Engineer: Our target is a PIG-L family deacetylase from bacteria, and the binder is a nanobody. Residues are numbered sequentially along each chain.

Target sequence: MTFVVVAAHPDDETISAGGRLLCLENPTIIHVTDGAPRNMLDAAEHGLATRDDYARARRAELTAALAIAGIGMERRRAIELVDQEASFHLAELAITLAEILREIRPDVVLTHPYEGGHPDHDATAFAVHAARGLLARAGDPVPALLEFASYHDKDGTMSVFDFLPCDDCEVQTIVLSGKERELKRRMIACFVTQQKTLAQFPIELERFRPAPPYDFTQPPHAGALFYERHDFGMPSAHWRALAREALETLGLSANNNRRFV

Starting nanobody, the first parent sequence: QVQLQESGGGLVQAGGSLRLSCAASERTFSIIAMGWFRQAPGREREFLAQIELDDDRTYYAESVKDRTTISRDNAKNTVYLEMNNLNADDTGIYFCAASSNGLSLIPEVVKYWGQGTQVTVSS

Modelled complex:
Amino acid sequence: MTFVVVAAHPDDETISAGGRLLCLENPTIIHVTDGAPRNMLDAAEHGLATRDDYARARRAELTAALAIAGIGMERRRAIELVDQEASFHLAELAITLAEILREIRPDVVLTHPYEGGHPDHDATAFAVHAARGLLARAGDPVPALLEFASYHDKDGTMSVFDFLPCDDCEVQTIVLSGKERELKRRMIACFVTQQKTLAQFPIELERFRPAPPYDFTQPPHAGALFYERHDFGMPSAHWRALAREALETLGLSANNNRRFV
Amino acid sequence: QVQLQESGGGLVQAGGSLRLSCAASERTFSIIAMGWFRQAPGREREFLAQIELDDDRTYYAESVKDRTTISRDNAKNTVYLEMNNLNADDTGIYFCAASSNGLSLIPEVVKYWGQGTQVTVSS
Repeated sequence: MTFVVVAAHPDDETISAGGRLLCLENPTIIHVTDGAPRNMLDAAEHGLATRDDYARARRAELTAALAIAGIGMERRRAIELVDQEASFHLAELAITLAEILREIRPDVVLTHPYEGGHPDHDATAFAVHAARGLLARAGDPVPALLEFASYHDKDGTMSVFDFLPCDDCEVQTIVLSGKERELKRRMIACFVTQQKTLAQFPIELERFRPAPPYDFTQPPHAGALFYERHDFGMPSAHWRALAREALETLGLSANNNRRFV
Repeated sequence: QVQLQESGGGLVQAGGSLRLSCAASERTFSIIAMGWFRQAPGREREFLAQIELDDDRTYYAESVKDRTTISRDNAKNTVYLEMNNLNADDTGIYFCAASSNGLSLIPEVVKYWGQGTQVTVSS
């Protein structure tokens, strides 16, 4: 069985699935962004003079972390969009992912839920769902789609490793063993520039489910999204307008009978 | 390849117990988890229980965890399911499953399915 993991940022695969990555058969890990935003505040805090220097640091951290999980460079693909900018490239990202999936021919794709935690997480979820729609329309094999639990807003606070409600979506909760937790701690430690962010995520469990169908032109939940409460500069309405435009460009509009998810 | 053979199904009285076994045709080091699903008529397959083969960690569906036990006999390549206090909603086909990956027994990643054994709970 062949797996593809599609993560928005260097560390997302470790946050949500780092304890279980070692057990995946024939994994390929795809990163959508380089994890280095144009806003230099984080880079400057770590003594990095340019965005390219920060991107290079993020890539080195990711390499070290994945090596601990036994995942070498031959099992990695990088799309290298700028961090926080994936939602401006939704149609191109979906096409690129469809080509990669056609090349690899995985049985299963594991990726982010649509839950409003980060604009790039939602962009990644969109692009994977859209890529599967493009494969289906072309008559190509369509991989099964699973989600790893991440984070979203719940009544003004950060809900971590819980999925938004879904009728018929059975959630599998894995309580990590002592060995799996130790492996995950070693992977987390490799992300030297991300330690403050990573401290927010527990290491005791990981959760997975089959991906539900989504309407990406609607908010993932009621109320303000987690990324709207933070300075990403992306209102939910703007993100949904970009998604609507991408669906039209791809010929996957939600208002026709050819919806593919 | 590995073949899974379920046994122990049949007719059971309400309030009774089921005891199922699943024999694997051969041991393979690529299998990391085994477990059980069921399918009621007109419904999707429902996860019941899983056991991790490296350290015997067990997981149960919330709906059945208080009356269900999964165990194994490594010497016989056999996994067991015991469920007590049965009711009519427990009627269905019970499937043994095995996975070779770390995402546990999500149906989409199950590598081997047994043929299934019918369990019928009479009122």

Analyst: The structures and binding effects discussed here are plausible, but all are computed and none is measured.

Engineer: The first trial pairs p.Arg57Asp in CDR2 with p.Ser104Asp in CDR3. Do these substitutions favour binding or disfavour it?

Analyst: They disfavour it, with a large predicted loss, so the parent sequence stays. In the parent, the binder's Arg57 forms a salt bridge with target Glu180, hydrogen-bonds to the backbone of Val175 and packs against Ser177, although it also sits near the like-charged Arg20. Ser104 only grazes Gln172. The variant has no reliable predicted pose, so its new contacts can't be read. A likely factor is charge: Asp57 would face Glu180 with the same sign. The pair isn't separated, though.

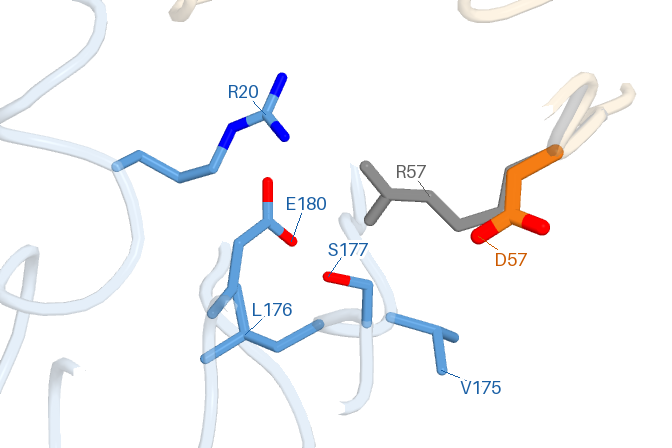
Close-up of p.Arg57Asp laid onto the earlier design's pose, with the old side chain gray, the new one orange and target residues, including Arg20, Val175 and Glu180, blue. The close-ups each come from a single predicted structure, whose polar contacts are dashed; the description keeps to bonds found in a majority of the models.

Engineer: Next come p.Leu105Pro and p.Val109Ala, both in CDR3. How do they change affinity for the target?

Analyst: They probably lower it, and by a lot; the parent sequence is kept. Val109 packs against the target's Met1 and Phe3, while Leu105 makes only marginal contact with Gln172. The model doesn't settle on a binding mode for the variant. Proline restricts the backbone, which may disturb the loop, and alanine offers less hydrophobic surface than valine. Which of the two matters more is unresolved.

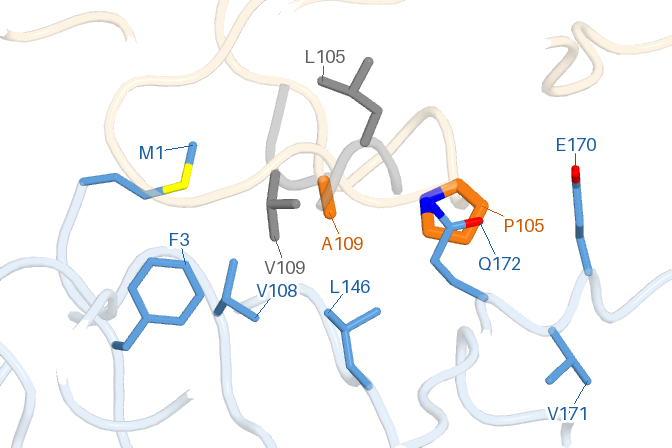
Close-up of p.Leu105Pro and p.Val109Ala laid onto the earlier design's pose, with target residues including Met1, Phe3, Val108 and Gln172.

Engineer: I'm tempted to drop p.Gly102Gln with p.Ser104Leu, again in CDR3, from the panel. Would that mean missing a better binder?

Analyst: No, it is predicted to bind about the same, and the parent sequence doesn't change. Gly102 gives a backbone hydrogen bond to target Arg20; Gln102 instead packs its side chain against Arg20. Leu104 touches Gln172 as lightly as Ser104 did. Elsewhere, Asn101 gains packing on Glu25 and Leu105 on Arg209, while Ile32 loses Cys23, Arg57 loses Ser177 and Leu103 loses Leu24. These gains and losses may roughly cancel.

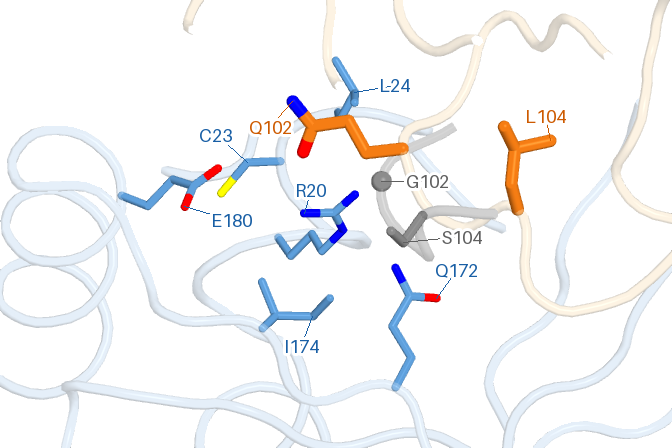
Close-up of p.Gly102Gln and p.Ser104Leu, with target residues including Arg20, Leu24 and Gln172.

Engineer: Would the variant with p.Gly102Glu and p.Leu105Pro be preferred over the parent sequence for engaging the target?

Analyst: No, the parent sequence is predicted to bind much better, and it remains the reference. Gly102's backbone bond to Arg20 and Leu105's slight contact with Gln172 are the interactions at stake, and no trustworthy pose shows what replaces them. Glutamate's charge could in principle suit Arg20, so charge alone doesn't explain the result. Proline at 105 has now appeared in two large predicted losses, each time with a partner.

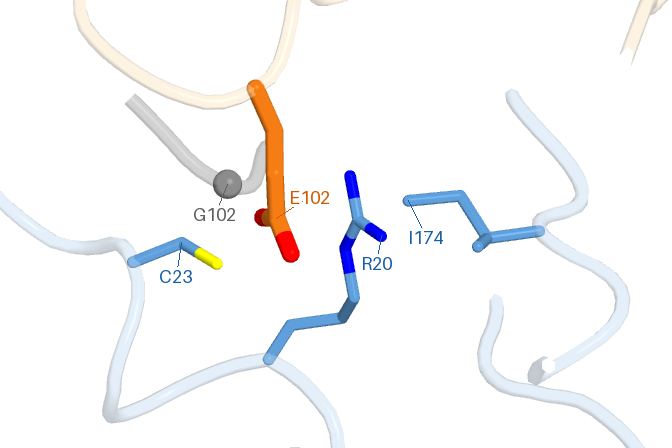
Close-up of p.Gly102Glu laid onto the earlier design's pose, with target residues Arg20, Cys23 and Ile174.

Engineer: Do p.Gly102Thr and p.Glu108Tyr, both in CDR3, favour binding or disfavour it?

Analyst: They disfavour it, again with a large predicted drop, so nothing is carried forward. Glu108 packs against target Ala144, and Gly102 holds Arg20 through its backbone. The variant's interface is too uncertain to read. Tyrosine is much bulkier than glutamate and may fit poorly beside Ala144, but threonine at 102 could equally contribute.

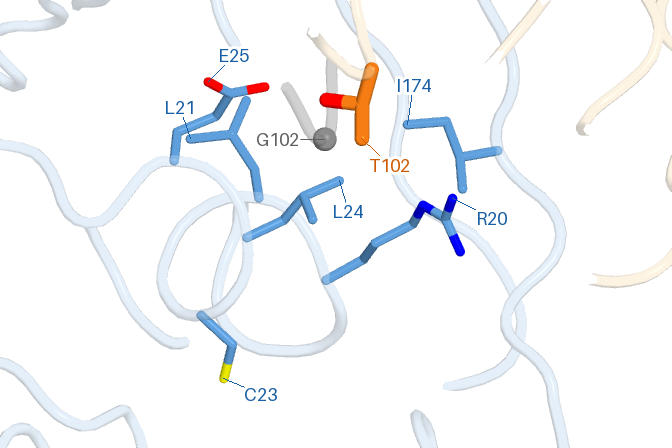
Close-up of p.Gly102Thr, with target residues including Arg20, Leu24, Glu25 and Ile174.

Engineer: How do p.Asn101Ile and p.Val109Trp, two more CDR3 substitutions, change affinity for the target?

Analyst: They probably lower it severely, and the parent sequence stands. Both residues lie against the target's Phe3, with Val109 also on Met1. Isoleucine and tryptophan are hydrophobic and might seem to suit such neighbours, yet the prediction finds no dependable arrangement for them. Tryptophan's size is one possible problem; the contacts don't establish it.

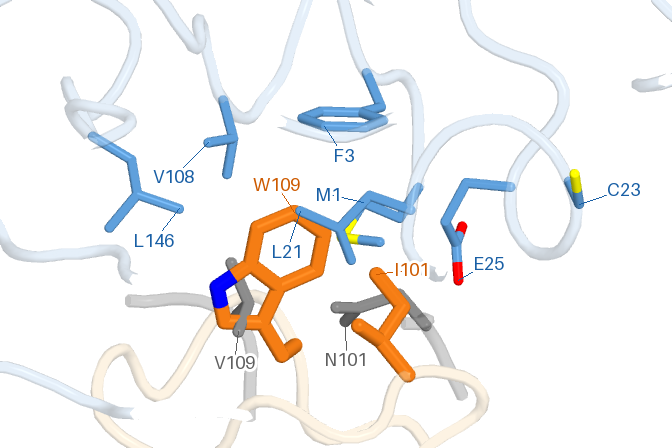
Close-up of p.Asn101Ile and p.Val109Trp, with target residues including Met1, Phe3, Val108 and Leu146.

Engineer: I'm tempted to drop p.Gly102Ser with p.Leu103Ile from the panel. Would that mean missing a better binder?

Analyst: No, drop it; binding is expected to decline sharply, and the parent sequence is retained. Leu103 in CDR3 packs between target Leu24 and Phe208, next to Gly102 and its backbone bond to Arg20. Isoleucine is as hydrophobic as leucine but branches closer to the backbone, so it may fill that space differently. Serine arrives at the same time, so the blame can't be assigned.

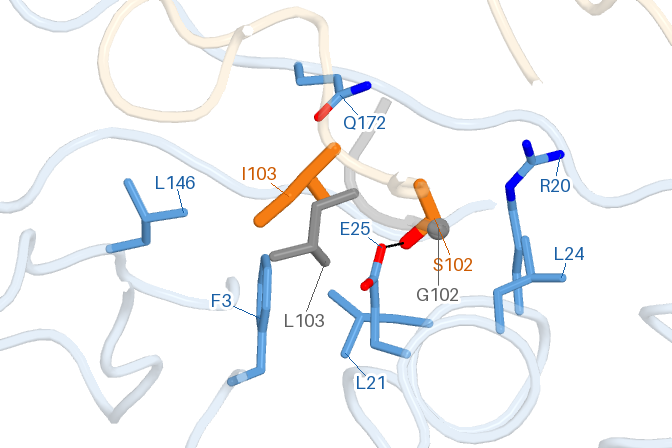
Close-up of p.Gly102Ser and p.Leu103Ile, with target residues including Phe3, Arg20, Leu24 and Gln172.

Engineer: Would a variant with p.Arg57Ser in CDR2 and p.Val109Ala in CDR3 be preferred over the parent sequence for engaging the target?

Analyst: No, the parent sequence is predicted to bind far better and is kept. Serine is short and uncharged, so it can't replace Arg57's salt bridge to Glu180. Ala109 would also offer less surface to Met1 and Phe3. The first loss seems the likelier cause, but no confident structure supports that, and the two changes come together.

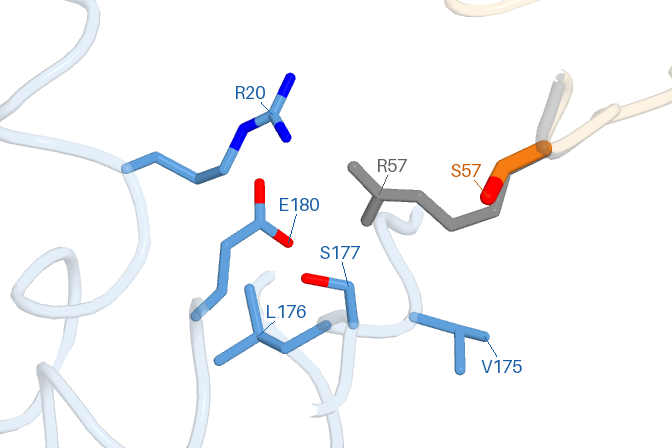
Close-up of p.Arg57Ser laid onto the earlier design's pose, with target residues including Arg20, Val175, Ser177 and Glu180.

Engineer: Do p.Tyr59Trp in CDR2 and p.Glu108Ile in CDR3 favour binding or disfavour it?

Analyst: They disfavour it by a wide predicted margin, leaving the parent sequence in place. Tyr59 packs on target Ile174 and hydrogen-bonds to the backbone of Val175; Glu108 rests against Ala144. Tryptophan keeps an aromatic ring but is larger and lacks tyrosine's hydroxyl, which may cost it a good fit. Isoleucine removes the charge at 108, and its share of the loss is unknown.

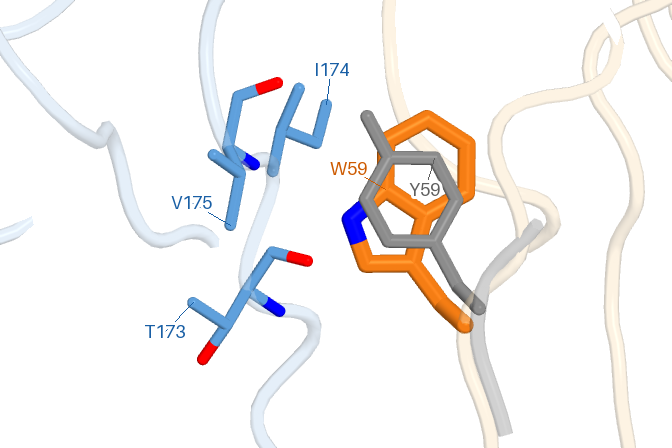
Close-up of p.Tyr59Trp, with target residues Thr173, Ile174 and Val175.

Engineer: How do p.Arg57His and p.Val109His change affinity for the target?

Analyst: They probably lower it, with another large loss, so the parent sequence is unchanged. Histidine is shorter than arginine and mostly uncharged near neutral pH, so it is a weak substitute opposite Glu180. At 109 it puts a polar ring where valine met Met1 and Phe3. Either change could hurt, and the variant's contacts remain unresolved.

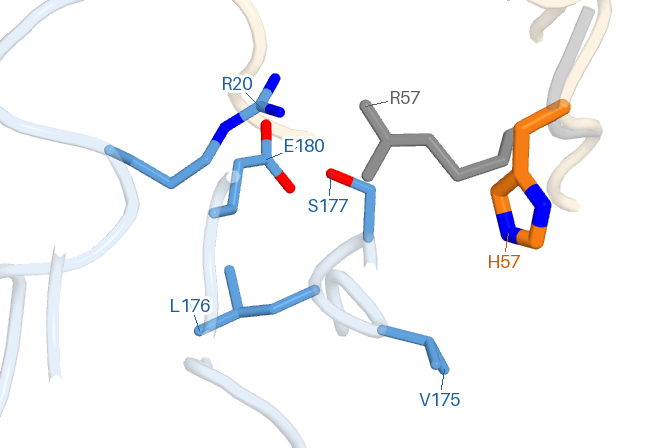
Close-up of p.Arg57His laid onto the earlier design's pose, with target residues including Arg20, Val175 and Glu180.

Engineer: I'm tempted to drop p.Gly102Ser with p.Leu103Met from the panel. Would that mean missing a better binder?

Analyst: No, drop it; the prediction is much weaker binding, and the parent sequence holds. Methionine is hydrophobic but more flexible than leucine, so it may pack less firmly against Leu24 and Phe208. Serine at 102 is again present, as it was with isoleucine, so neither trial isolates position 103.

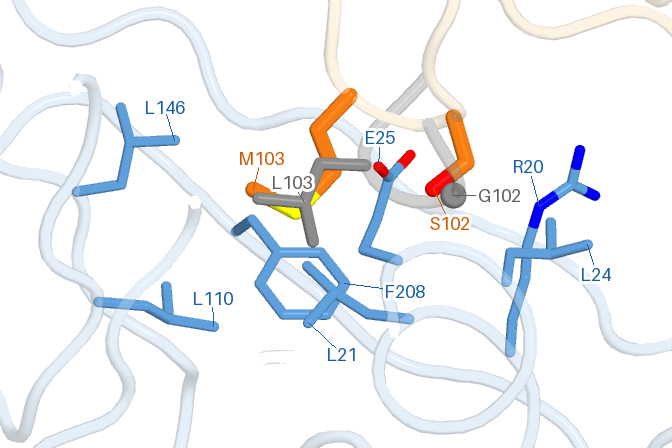
Close-up of p.Gly102Ser and p.Leu103Met, with target residues including Arg20, Leu24, Leu146 and Phe208.

Engineer: Would a variant with p.Asp56Gly in CDR2 and p.Ser100Thr in CDR3 be preferred over the parent sequence for engaging the target?

Analyst: Yes, it is predicted to bind better, and both substitutions enter the parent sequence. Residue 56 has no steady target contact before or after. Thr100 keeps serine's hydrogen bond to Glu25, as expected since both carry a hydroxyl. The visible changes are nearby: Gly102 gains a backbone bond to Gln172, and Leu105 packs on Val171 and Arg209, while Leu103 gives up Leu24. The contacts don't show which substitution brings the gain.

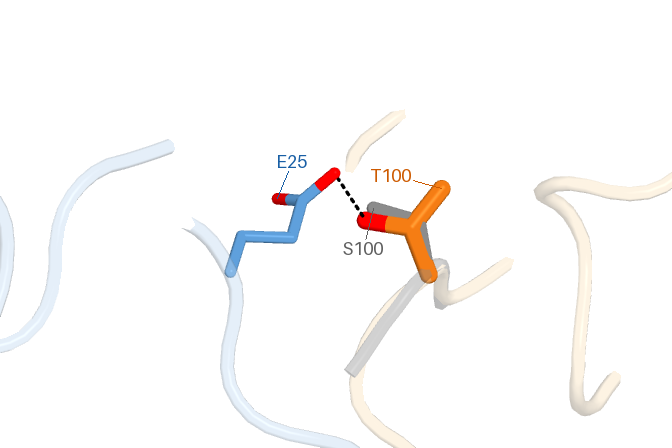
Close-up of p.Ser100Thr, with target residue Glu25.

Engineer: On that new parent sequence, do p.Arg57Leu and p.Thr100Ile favour binding or disfavour it?

Analyst: They disfavour it, with a large predicted loss, and the parent sequence keeps Arg57 and Thr100. Leucine can't form the salt bridge to Glu180 or the side-chain hydrogen bond to Val175's backbone. Isoleucine likewise lacks the hydroxyl that reaches Glu25. Both swaps trade polar groups for hydrophobic ones, a plausible reason for the drop, though no firm pose confirms it.

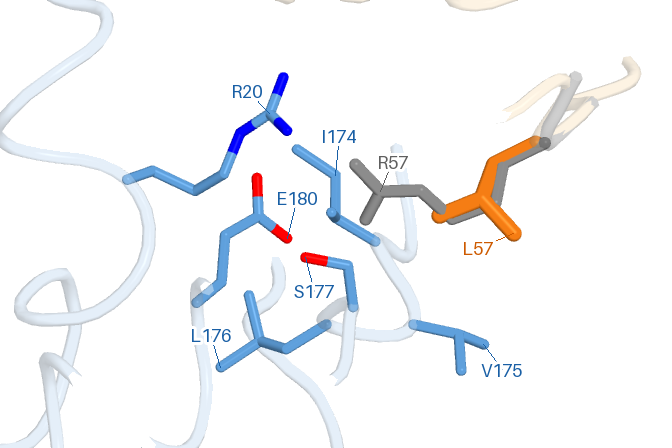
Close-up of p.Arg57Leu laid onto the earlier design's pose, with target residues including Arg20, Ile174, Val175 and Glu180.

Engineer: How do p.Asn101His and p.Val109Ala, both in CDR3, change affinity for the target?

Analyst: They probably raise it, a plain predicted gain, and both are carried forward. His101 still packs on Phe3, perhaps helped by its aromatic ring, and its backbone now bonds to Arg20. Ala109 only skims Met1 and Val108, where valine had packed on Phe3 and Val108. Leu103 gains packing on Arg20. In exchange, Thr100 loses its bond to Glu25, Gly102 its bond to Arg20, and Leu105 its contact with Val171. The pair's separate effects are unknown.

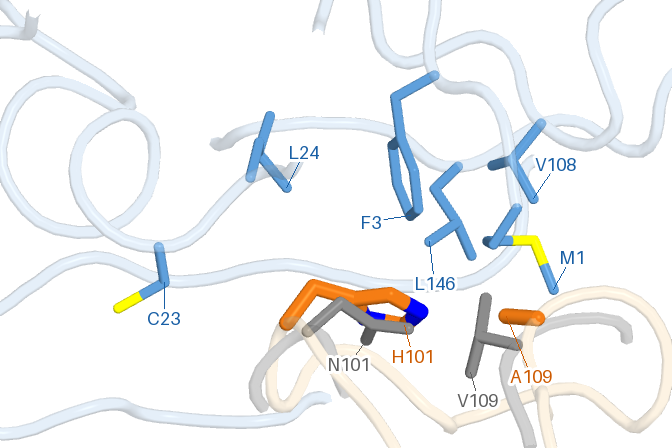
Close-up of p.Asn101His and p.Val109Ala, with target residues including Met1, Phe3, Leu24 and Val108.

Engineer: Which sequence is best overall?

Analyst: The one that now carries p.Asp56Gly, p.Ser100Thr, p.Asn101His and p.Val109Ala. It is predicted to bind far better than the start, with moderate confidence in its interface.

Final sequence: QVQLQESGGGLVQAGGSLRLSCAASERTFSIIAMGWFRQAPGREREFLAQIELDDGRTYYAESVKDRTTISRDNAKNTVYLEMNNLNADDTGIYFCAASTHGLSLIPEAVKYWGQGTQVTVSS

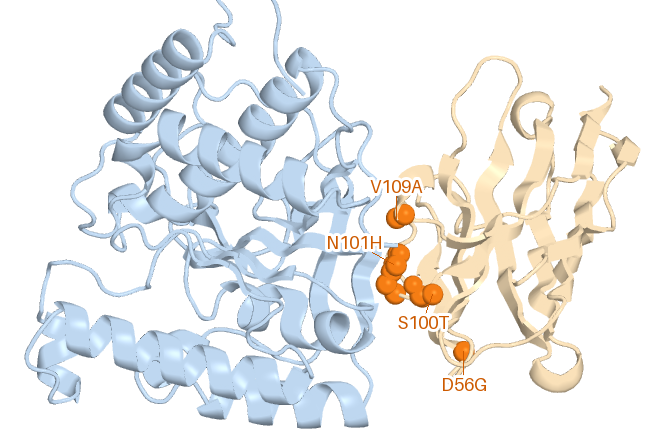
The whole final complex, with the target pale blue, the binder pale orange and the side chains that differ from the start shown as orange spheres.

Engineer: So what does this target want from a binder?

Analyst: The predictions favor a long, positively charged arginine at 57, facing Glu180 and Val175. Aspartate, serine, histidine and leucine there all accompany large losses, though always with a partner. They also favor keeping Tyr59 against the strand around Ile174, and opposite charges at two untested positions: Glu52 with Arg20, and Lys111 with Glu25.

In CDR3, hydrophobic side chains at 103, 105 and 106 cover Phe208, Pro210 and Leu146. Leucine looks the safest choice at 103, and proline is best avoided at 105. An aromatic histidine at 101 suits Phe3. Gly102 works through its backbone; glutamine is tolerated alongside Leu104, whereas serine, threonine and glutamate appear only in losing pairs. Glu108 is best left alone, since tyrosine and isoleucine both coincide with losses.

Position 109 needs the most caution. Alanine appears in two losing pairs and then in the final design, so it isn't harmful in every context, while tryptophan and histidine appear only in losses.